# Mutating a nanobody against lipoprotein LpqE

Target, lipoprotein LpqE from Cutibacterium (possibly a single domain): MIDRRRMTAVFAAIGVFALAACGSDPKVLTSYTPAAGVSGSSDTVKVQNLVLINGDGLARVSAAVVSRSDDTVVGITGQPLKPDNSLSGQSFAVKTVDVKLPAQTSVDLTQSNLQAPVEGLSDGLLAKVTITFAHSAPIILNAPVVPSTHPDFEKHAPSASAQS

Starting nanobody, numbered sequentially along the chain: EVQLVESGGGLVKPGGSLRLSCAASGFTISNAVMAWFRQAPGKEREFVSAILWNGETHYADSVKGRFTISRDNAKNSLYLQMNSLRAEDTAVYYCAADRDEVDVSGFDYWGQGTLVTVSS

All structures and binding effects described here are computed; none has been measured.

## 1. A50->Y and E56->H

With A50->Y and E56->H in CDR2, the variant is predicted to bind far more weakly than the starting design. The binder's A50 rests against target P138, while its E56 only grazes target T77. The variant cannot be placed reliably on the target. Tyrosine may be too large for the space beside the proline, though either mutation could be responsible.

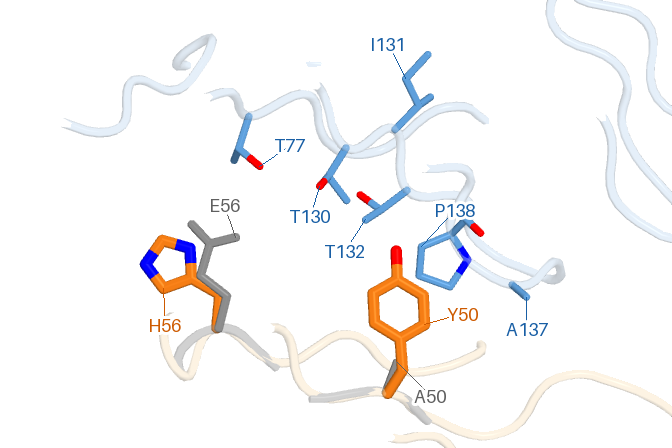
A50->Y and E56->H overlaid on the earlier pose near target T77, T132 and P138, with old side chains gray, new ones orange and target residues blue. Here and below, any dashes link polar atoms that lie close in one sampled model; the discussion ignores those that don't recur across predictions.

## 2. A50->N and D103->M

Pairing A50->N with D103->M in CDR3 is expected to reduce affinity sharply relative to the starting design. No dependable binding geometry emerges. The binder's D103 has no persistent contact to lose, so suspicion falls on the larger, polar asparagine introduced beside the nonpolar ring of target P138.

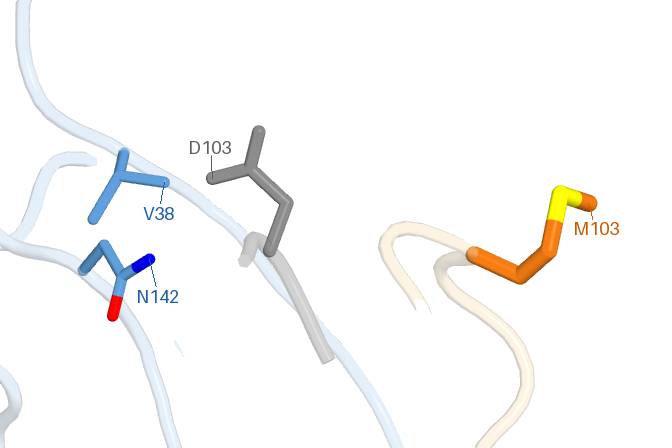
D103->M overlaid on the earlier pose, with target V38 and N142.

## 3. D98->N and V102->E

The CDR3 mutations D98->N and V102->E come out ahead in the prediction, and both are carried forward. Binder position 98 gives up a marginal contact with target I140, while position 102, previously unengaged, makes a backbone hydrogen bond to target N142. Elsewhere, binder F107 settles against target A137 and binder L52 leaves target T130. Better anchoring of CDR3 may explain the gain, but neither mutation is tested alone.

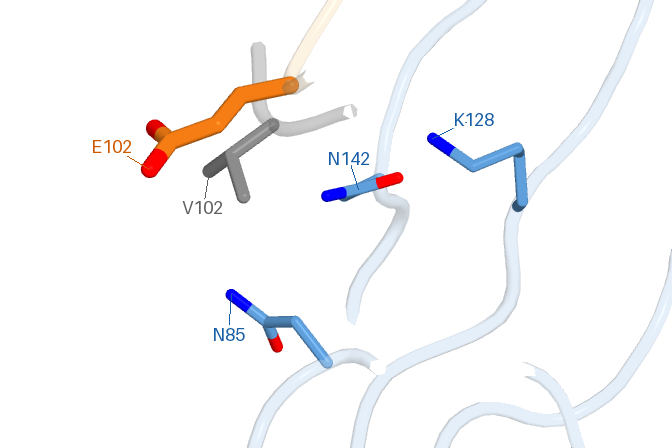
V102->E with target N85, K128 and N142.

## 4. H58->V and D103->P

This variant, carrying H58->V and D103->P, falls far behind the best design so far in the prediction. In CDR2, H58 lies against target T132 and P138, whereas valine reaches only T132. Binder position 103 moves from target L141 to N142. The nanobody shifts, separating its S105 and F107 from target G40 and A137, respectively. Both the shorter side chain and proline's constraint on the loop could contribute.

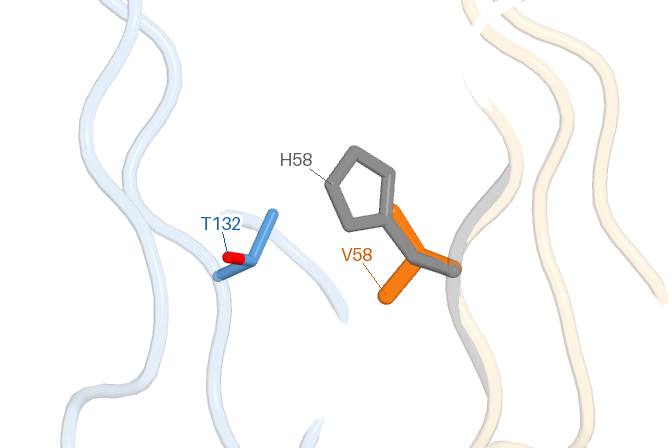
H58->V beside target T132, with the earlier binder superposed on the new pose.

## 5. A50->L and G106->N

Together, A50->L and G106->N are predicted to impair binding severely. In the best design so far, A50 meets target P138, and G106 in CDR3 skims target S41 and S42. The variant's placement is too uncertain to assign contacts. Both mutations enlarge very small residues, so crowding is a plausible cause.

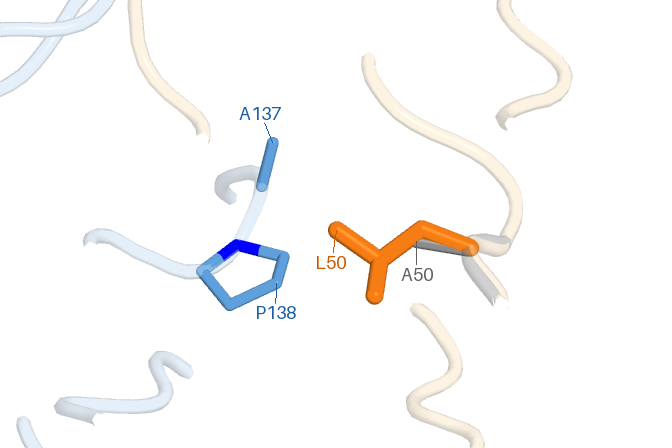
A50->L overlaid on the earlier pose, with target A137 and P138.

## 6. S105->T

The single CDR3 mutation S105->T is expected to reduce affinity. Serine fits against target G40 and S41 and hydrogen-bonds to the S41 backbone. Threonine keeps only the G40 contact, and binder F107 loses target A137. Since both side chains carry a hydroxyl, the extra methyl group probably hinders a close approach to the target strand.

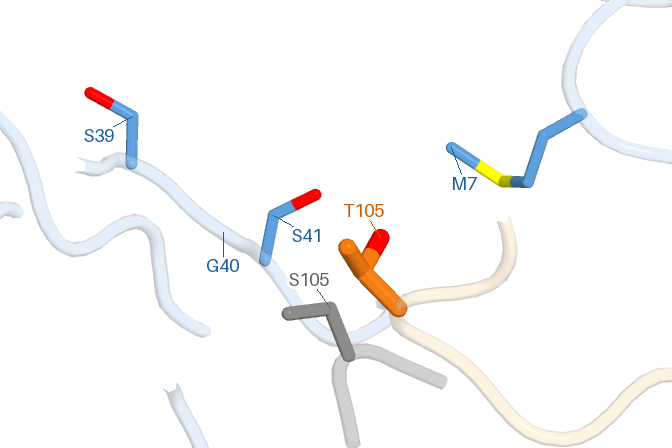
S105->T near target S39, G40 and S41, with the earlier binder superposed on the new pose.

## 7. H58->Y

With H58->Y alone, the nanobody is predicted to bind much more weakly. Tyrosine touches target T132 and P138 just as histidine does, so the contacts do not explain the loss. Histidine's size or polarity may matter here, since another aromatic ring does not substitute for it.

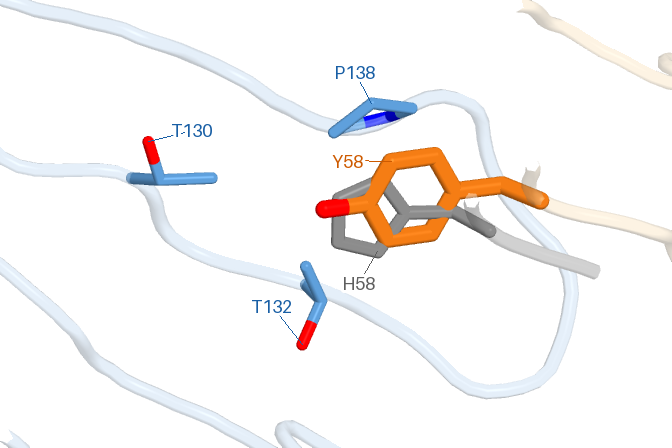
H58->Y with target T130, T132 and P138.

## 8. D103->Y

D103->Y leaves predicted binding essentially unchanged, and the best design so far keeps its aspartate. Tyrosine retains the contact with target L141 and extends over target S39 and G40, hydrogen-bonding to their backbones. Meanwhile, binder S105 loses its packing against G40. The new interactions may simply offset the one displaced.

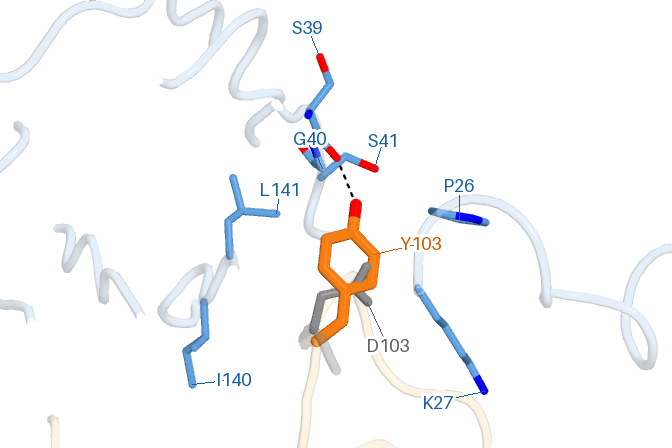
D103->Y near target S39, G40 and L141, with the earlier binder superposed on the new pose.

## 9. A50->M and V104->Y

The prediction puts the variant with A50->M and V104->Y far behind. Methionine still touches target P138, but the nanobody moves and its F107 leaves target A137. In CDR3, V104 lies against target I140 and shares a backbone-to-backbone hydrogen bond with it. Tyrosine keeps the packing but bonds to the backbone of target P138 instead. Added bulk at either position may pull the loop out of alignment with the target strand.

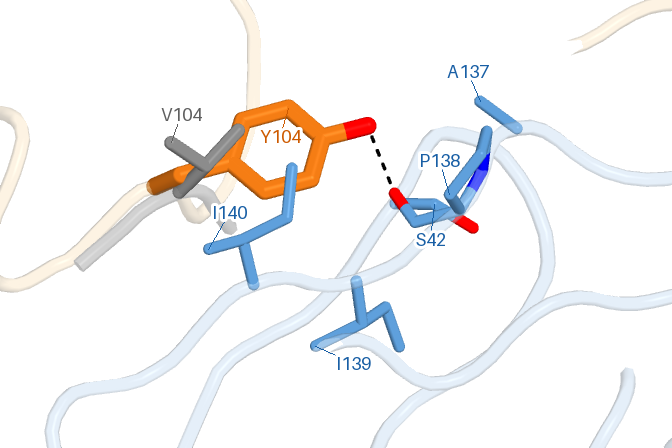
V104->Y near target P138, I139 and I140, with the earlier binder superposed on the new pose.

## 10. E101->V

E101->V in CDR3 is predicted to improve binding, making this the best design so far. Glutamate only brushes target K128, despite their opposite charges, whereas valine makes a backbone hydrogen bond to it. Binder S105 also gains a backbone-to-backbone bond with target S42. Valine's side chain cannot hydrogen-bond, so it may help by favoring a loop shape that presents the main chain to the target.

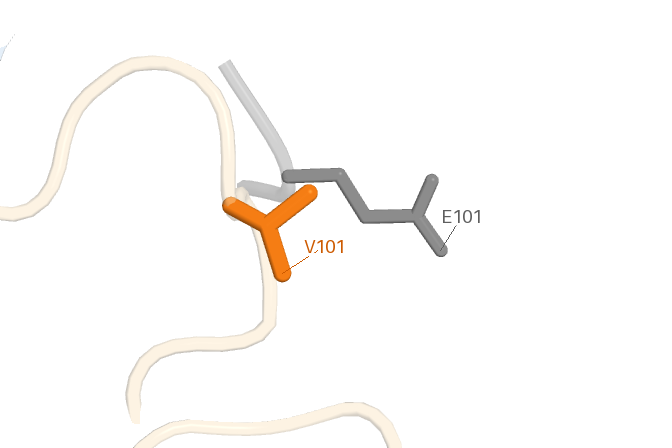
E101->V, with no target residue near enough to be drawn.

## 11. H58->D and S105->H

Combining H58->D with S105->H is expected to reduce affinity greatly. Beforehand, binder H58 covers target T132 and P138, and binder S105 sits along target G40 to S42. Afterward, the model finds no convincing arrangement of the complex. A charge beside the proline and a bulky ring against the target backbone could each be costly.

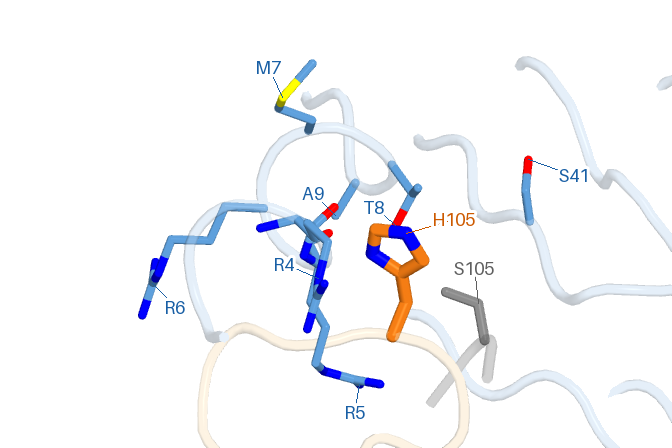
S105->H overlaid on the earlier pose, with target R4 through A9 and S41.

## 12. V33->E and Y59->W

V33->E in CDR1 and Y59->W in CDR2 come out far behind in the prediction. Valine's faint contact with target I140 becomes equally faint glutamate contacts with target A137, P138 and I140. Tryptophan loses tyrosine's light touch on target F133. As the binder shifts, its V104 loses the backbone bond to I140 and its S105 lifts off target G40 and S41. A carboxylate may suit this nonpolar patch poorly, though its effect is not isolated.

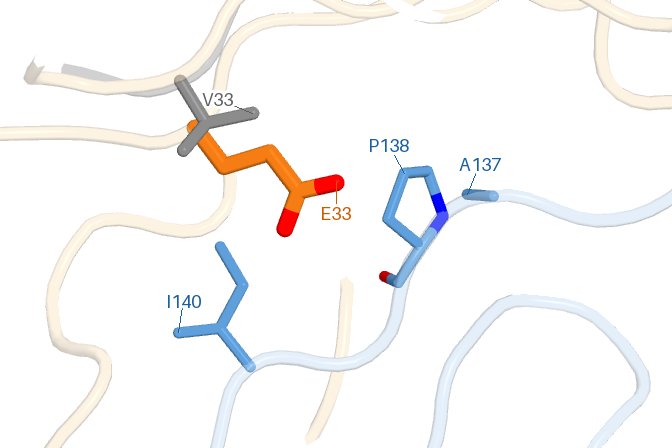
V33->E with target A137, P138 and I140.

## 13. A50->L and H58->V

A variant with A50->L and H58->V is predicted to bind far more weakly. Both original residues contact target P138, and H58 also reaches target T132. With the two replaced, no trustworthy pose is found. Enlarging one and shrinking the other apparently does not recreate the fit around the proline, even with hydrophobic side chains.

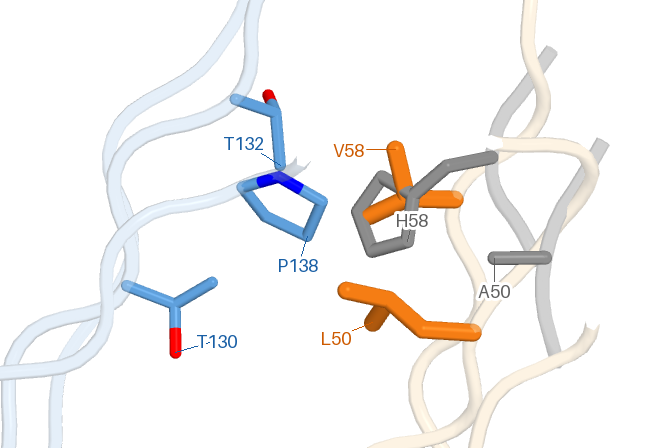
H58->V and A50->L with target T130, T132 and P138.

## 14. D100->N and S105->N

The CDR3 pair D100->N and S105->N is predicted to impair binding heavily. Neutralizing D100 removes its salt bridge to target R5, and the asparagine hydrogen-bonds to target K128 instead. Binder position 105 loses its backbone bond to target S42 and keeps only glancing contacts. The nanobody repositions, gaining some packing but losing that of its L52 and W53 on target I140 and its H58 on target P138. The new contacts seem not to compensate.

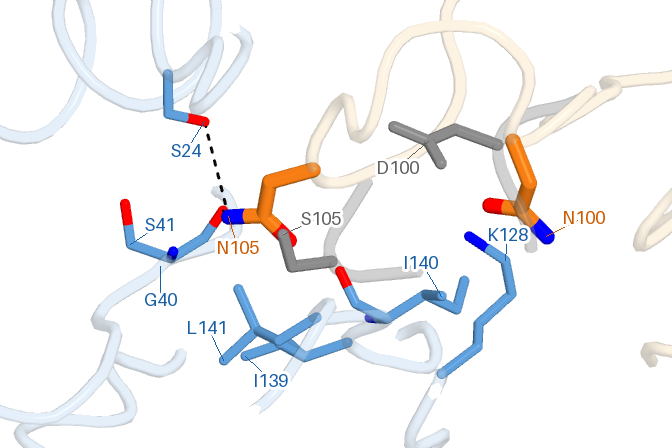
S105->N and D100->N near target G40, S41, K128 and I140, with the earlier binder superposed on the new pose.

## 15. D100->F and S105->I

D100->F with S105->I lands far behind in the prediction. Phenylalanine trades the salt bridge to target R5 for packing on target K128 and I140. Isoleucine meets target G40 and L141 but lacks the bond to target S42. In the altered pose, binder F37 gains target A137, while binder F47 leaves target H135 and binder V101 loses its bond to K128. Hydrophobic contact appears to be a poor replacement for these polar links.

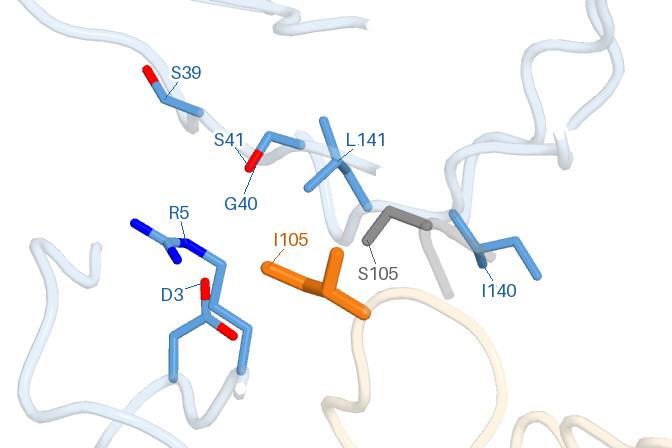
S105->I near target G40, S41 and L141, with the earlier binder superposed on the new pose.

## 16. S105->T

S105->T, now in the design containing V101, is again predicted to impair binding. Threonine leaves target G40 to S42 for target L141, and the binder moves. Its E56 gains a hydrogen bond to target T77, but its V101 and V104 lose their backbone bonds to target K128 and I140, respectively. A single added methyl thus seems able to unsettle much of CDR3.

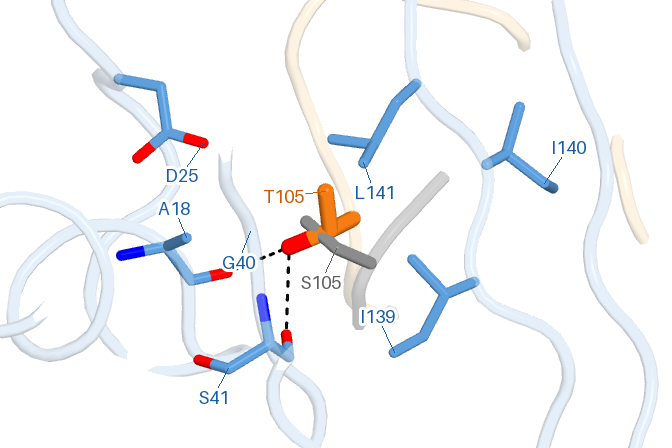
S105->T near target G40, S41, I140 and L141, with the earlier binder superposed on the new pose.

## 17. W53->D and D103->Y

W53->D in CDR2 and D103->Y in CDR3 are expected to enhance affinity, and both join the best design so far. Tryptophan lies against target K128 and I140, whereas aspartate scarcely reaches K128. Binder position 103 exchanges a backbone hydrogen bond to target R5 for a bond to the backbone of target S39 and packing on target L141. Binder G106 gains a backbone-to-backbone bond with target S41, while binder S105 loses its packing on S41 and its bond to target S42.

D103->Y alone makes no difference in variant 8, but that design lacks V101. The gain here could therefore come from W53->D, from tyrosine in its new setting, or from both.

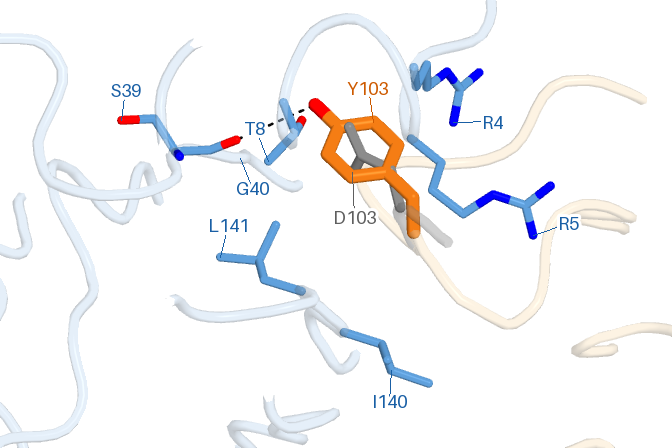
D103->Y with target R5, S39, G40 and L141.

## 18. V33->N

With V33->N, the nanobody is predicted to bind much more weakly, and the mutation is dropped. Either side chain makes only slight contact with target I140, yet binder S105 and F107 lose their packing on target G40 and A137, respectively. Valine may support the shape of CDR3 indirectly, which would also fit the result with glutamate in variant 12.

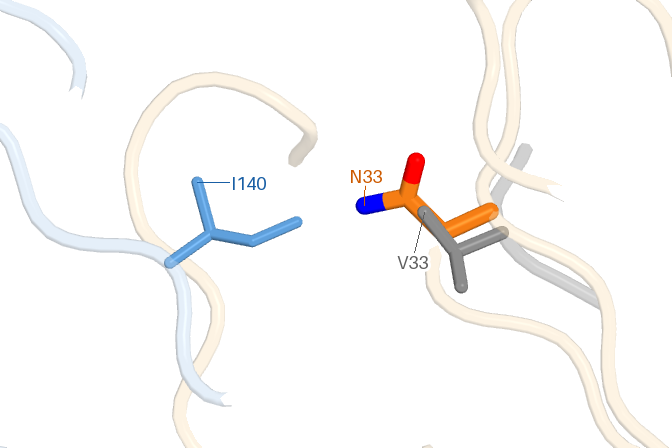
V33->N beside target I140.

## The resulting design

Variant 17 is the best overall. It carries W53->D, D98->N, E101->V, V102->E and D103->Y, has a confidently modelled interface, and is predicted to bind far more tightly than the starting nanobody.

Its sequence: EVQLVESGGGLVKPGGSLRLSCAASGFTISNAVMAWFRQAPGKEREFVSAILDNGETHYADSVKGRFTISRDNAKNSLYLQMNSLRAEDTAVYYCAANRDVEYVSGFDYWGQGTLVTVSS

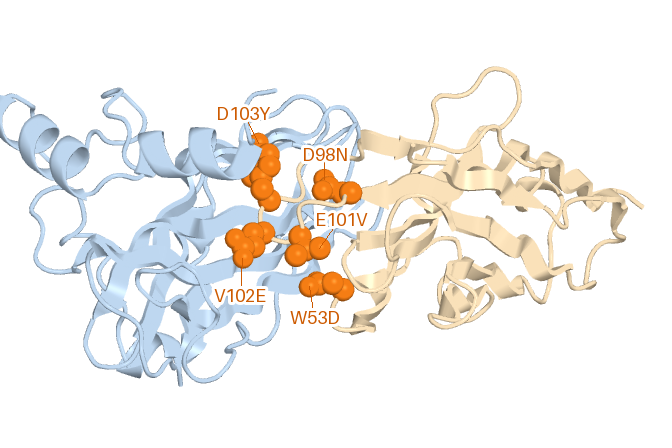
The whole complex, with the target pale blue, the binder pale orange and side chains that differ from the start as orange spheres.

## What LpqE wants from a binder

The predictions favor a CDR3 that lies along the target strands and relies heavily on backbone hydrogen bonds. Binder V104 pairs with target I140, V101 bonds to target K128, Y103 to target S39, and S105 and G106 to target S41. Valine is preferred to glutamate at 101, and position 103 has room for tyrosine. Position 105 calls for serine, as even threonine falls behind. V104 and G106 are sensible to retain, though each is changed only alongside A50.

They also favor a close fit around target A137 and P138, supplied by the binder's aromatic F47 and F107, small A50 and histidine at 58. Every variant that enlarges A50 fares much worse, although each carries a second mutation. In the framework, binder E44 and R45 form salt bridges with target R68 and D43, respectively, and binder D61 bonds to the backbone of target A134; these go untested by mutation.

The changes to avoid, by these predictions, are added bulk at binder positions 50 and 105, replacement of H58, and polar side chains at 33. Contact alone is an incomplete guide: the well-packed W53 is replaceable alongside D103->Y, while mutating the lightly touching V33 carries a large predicted cost.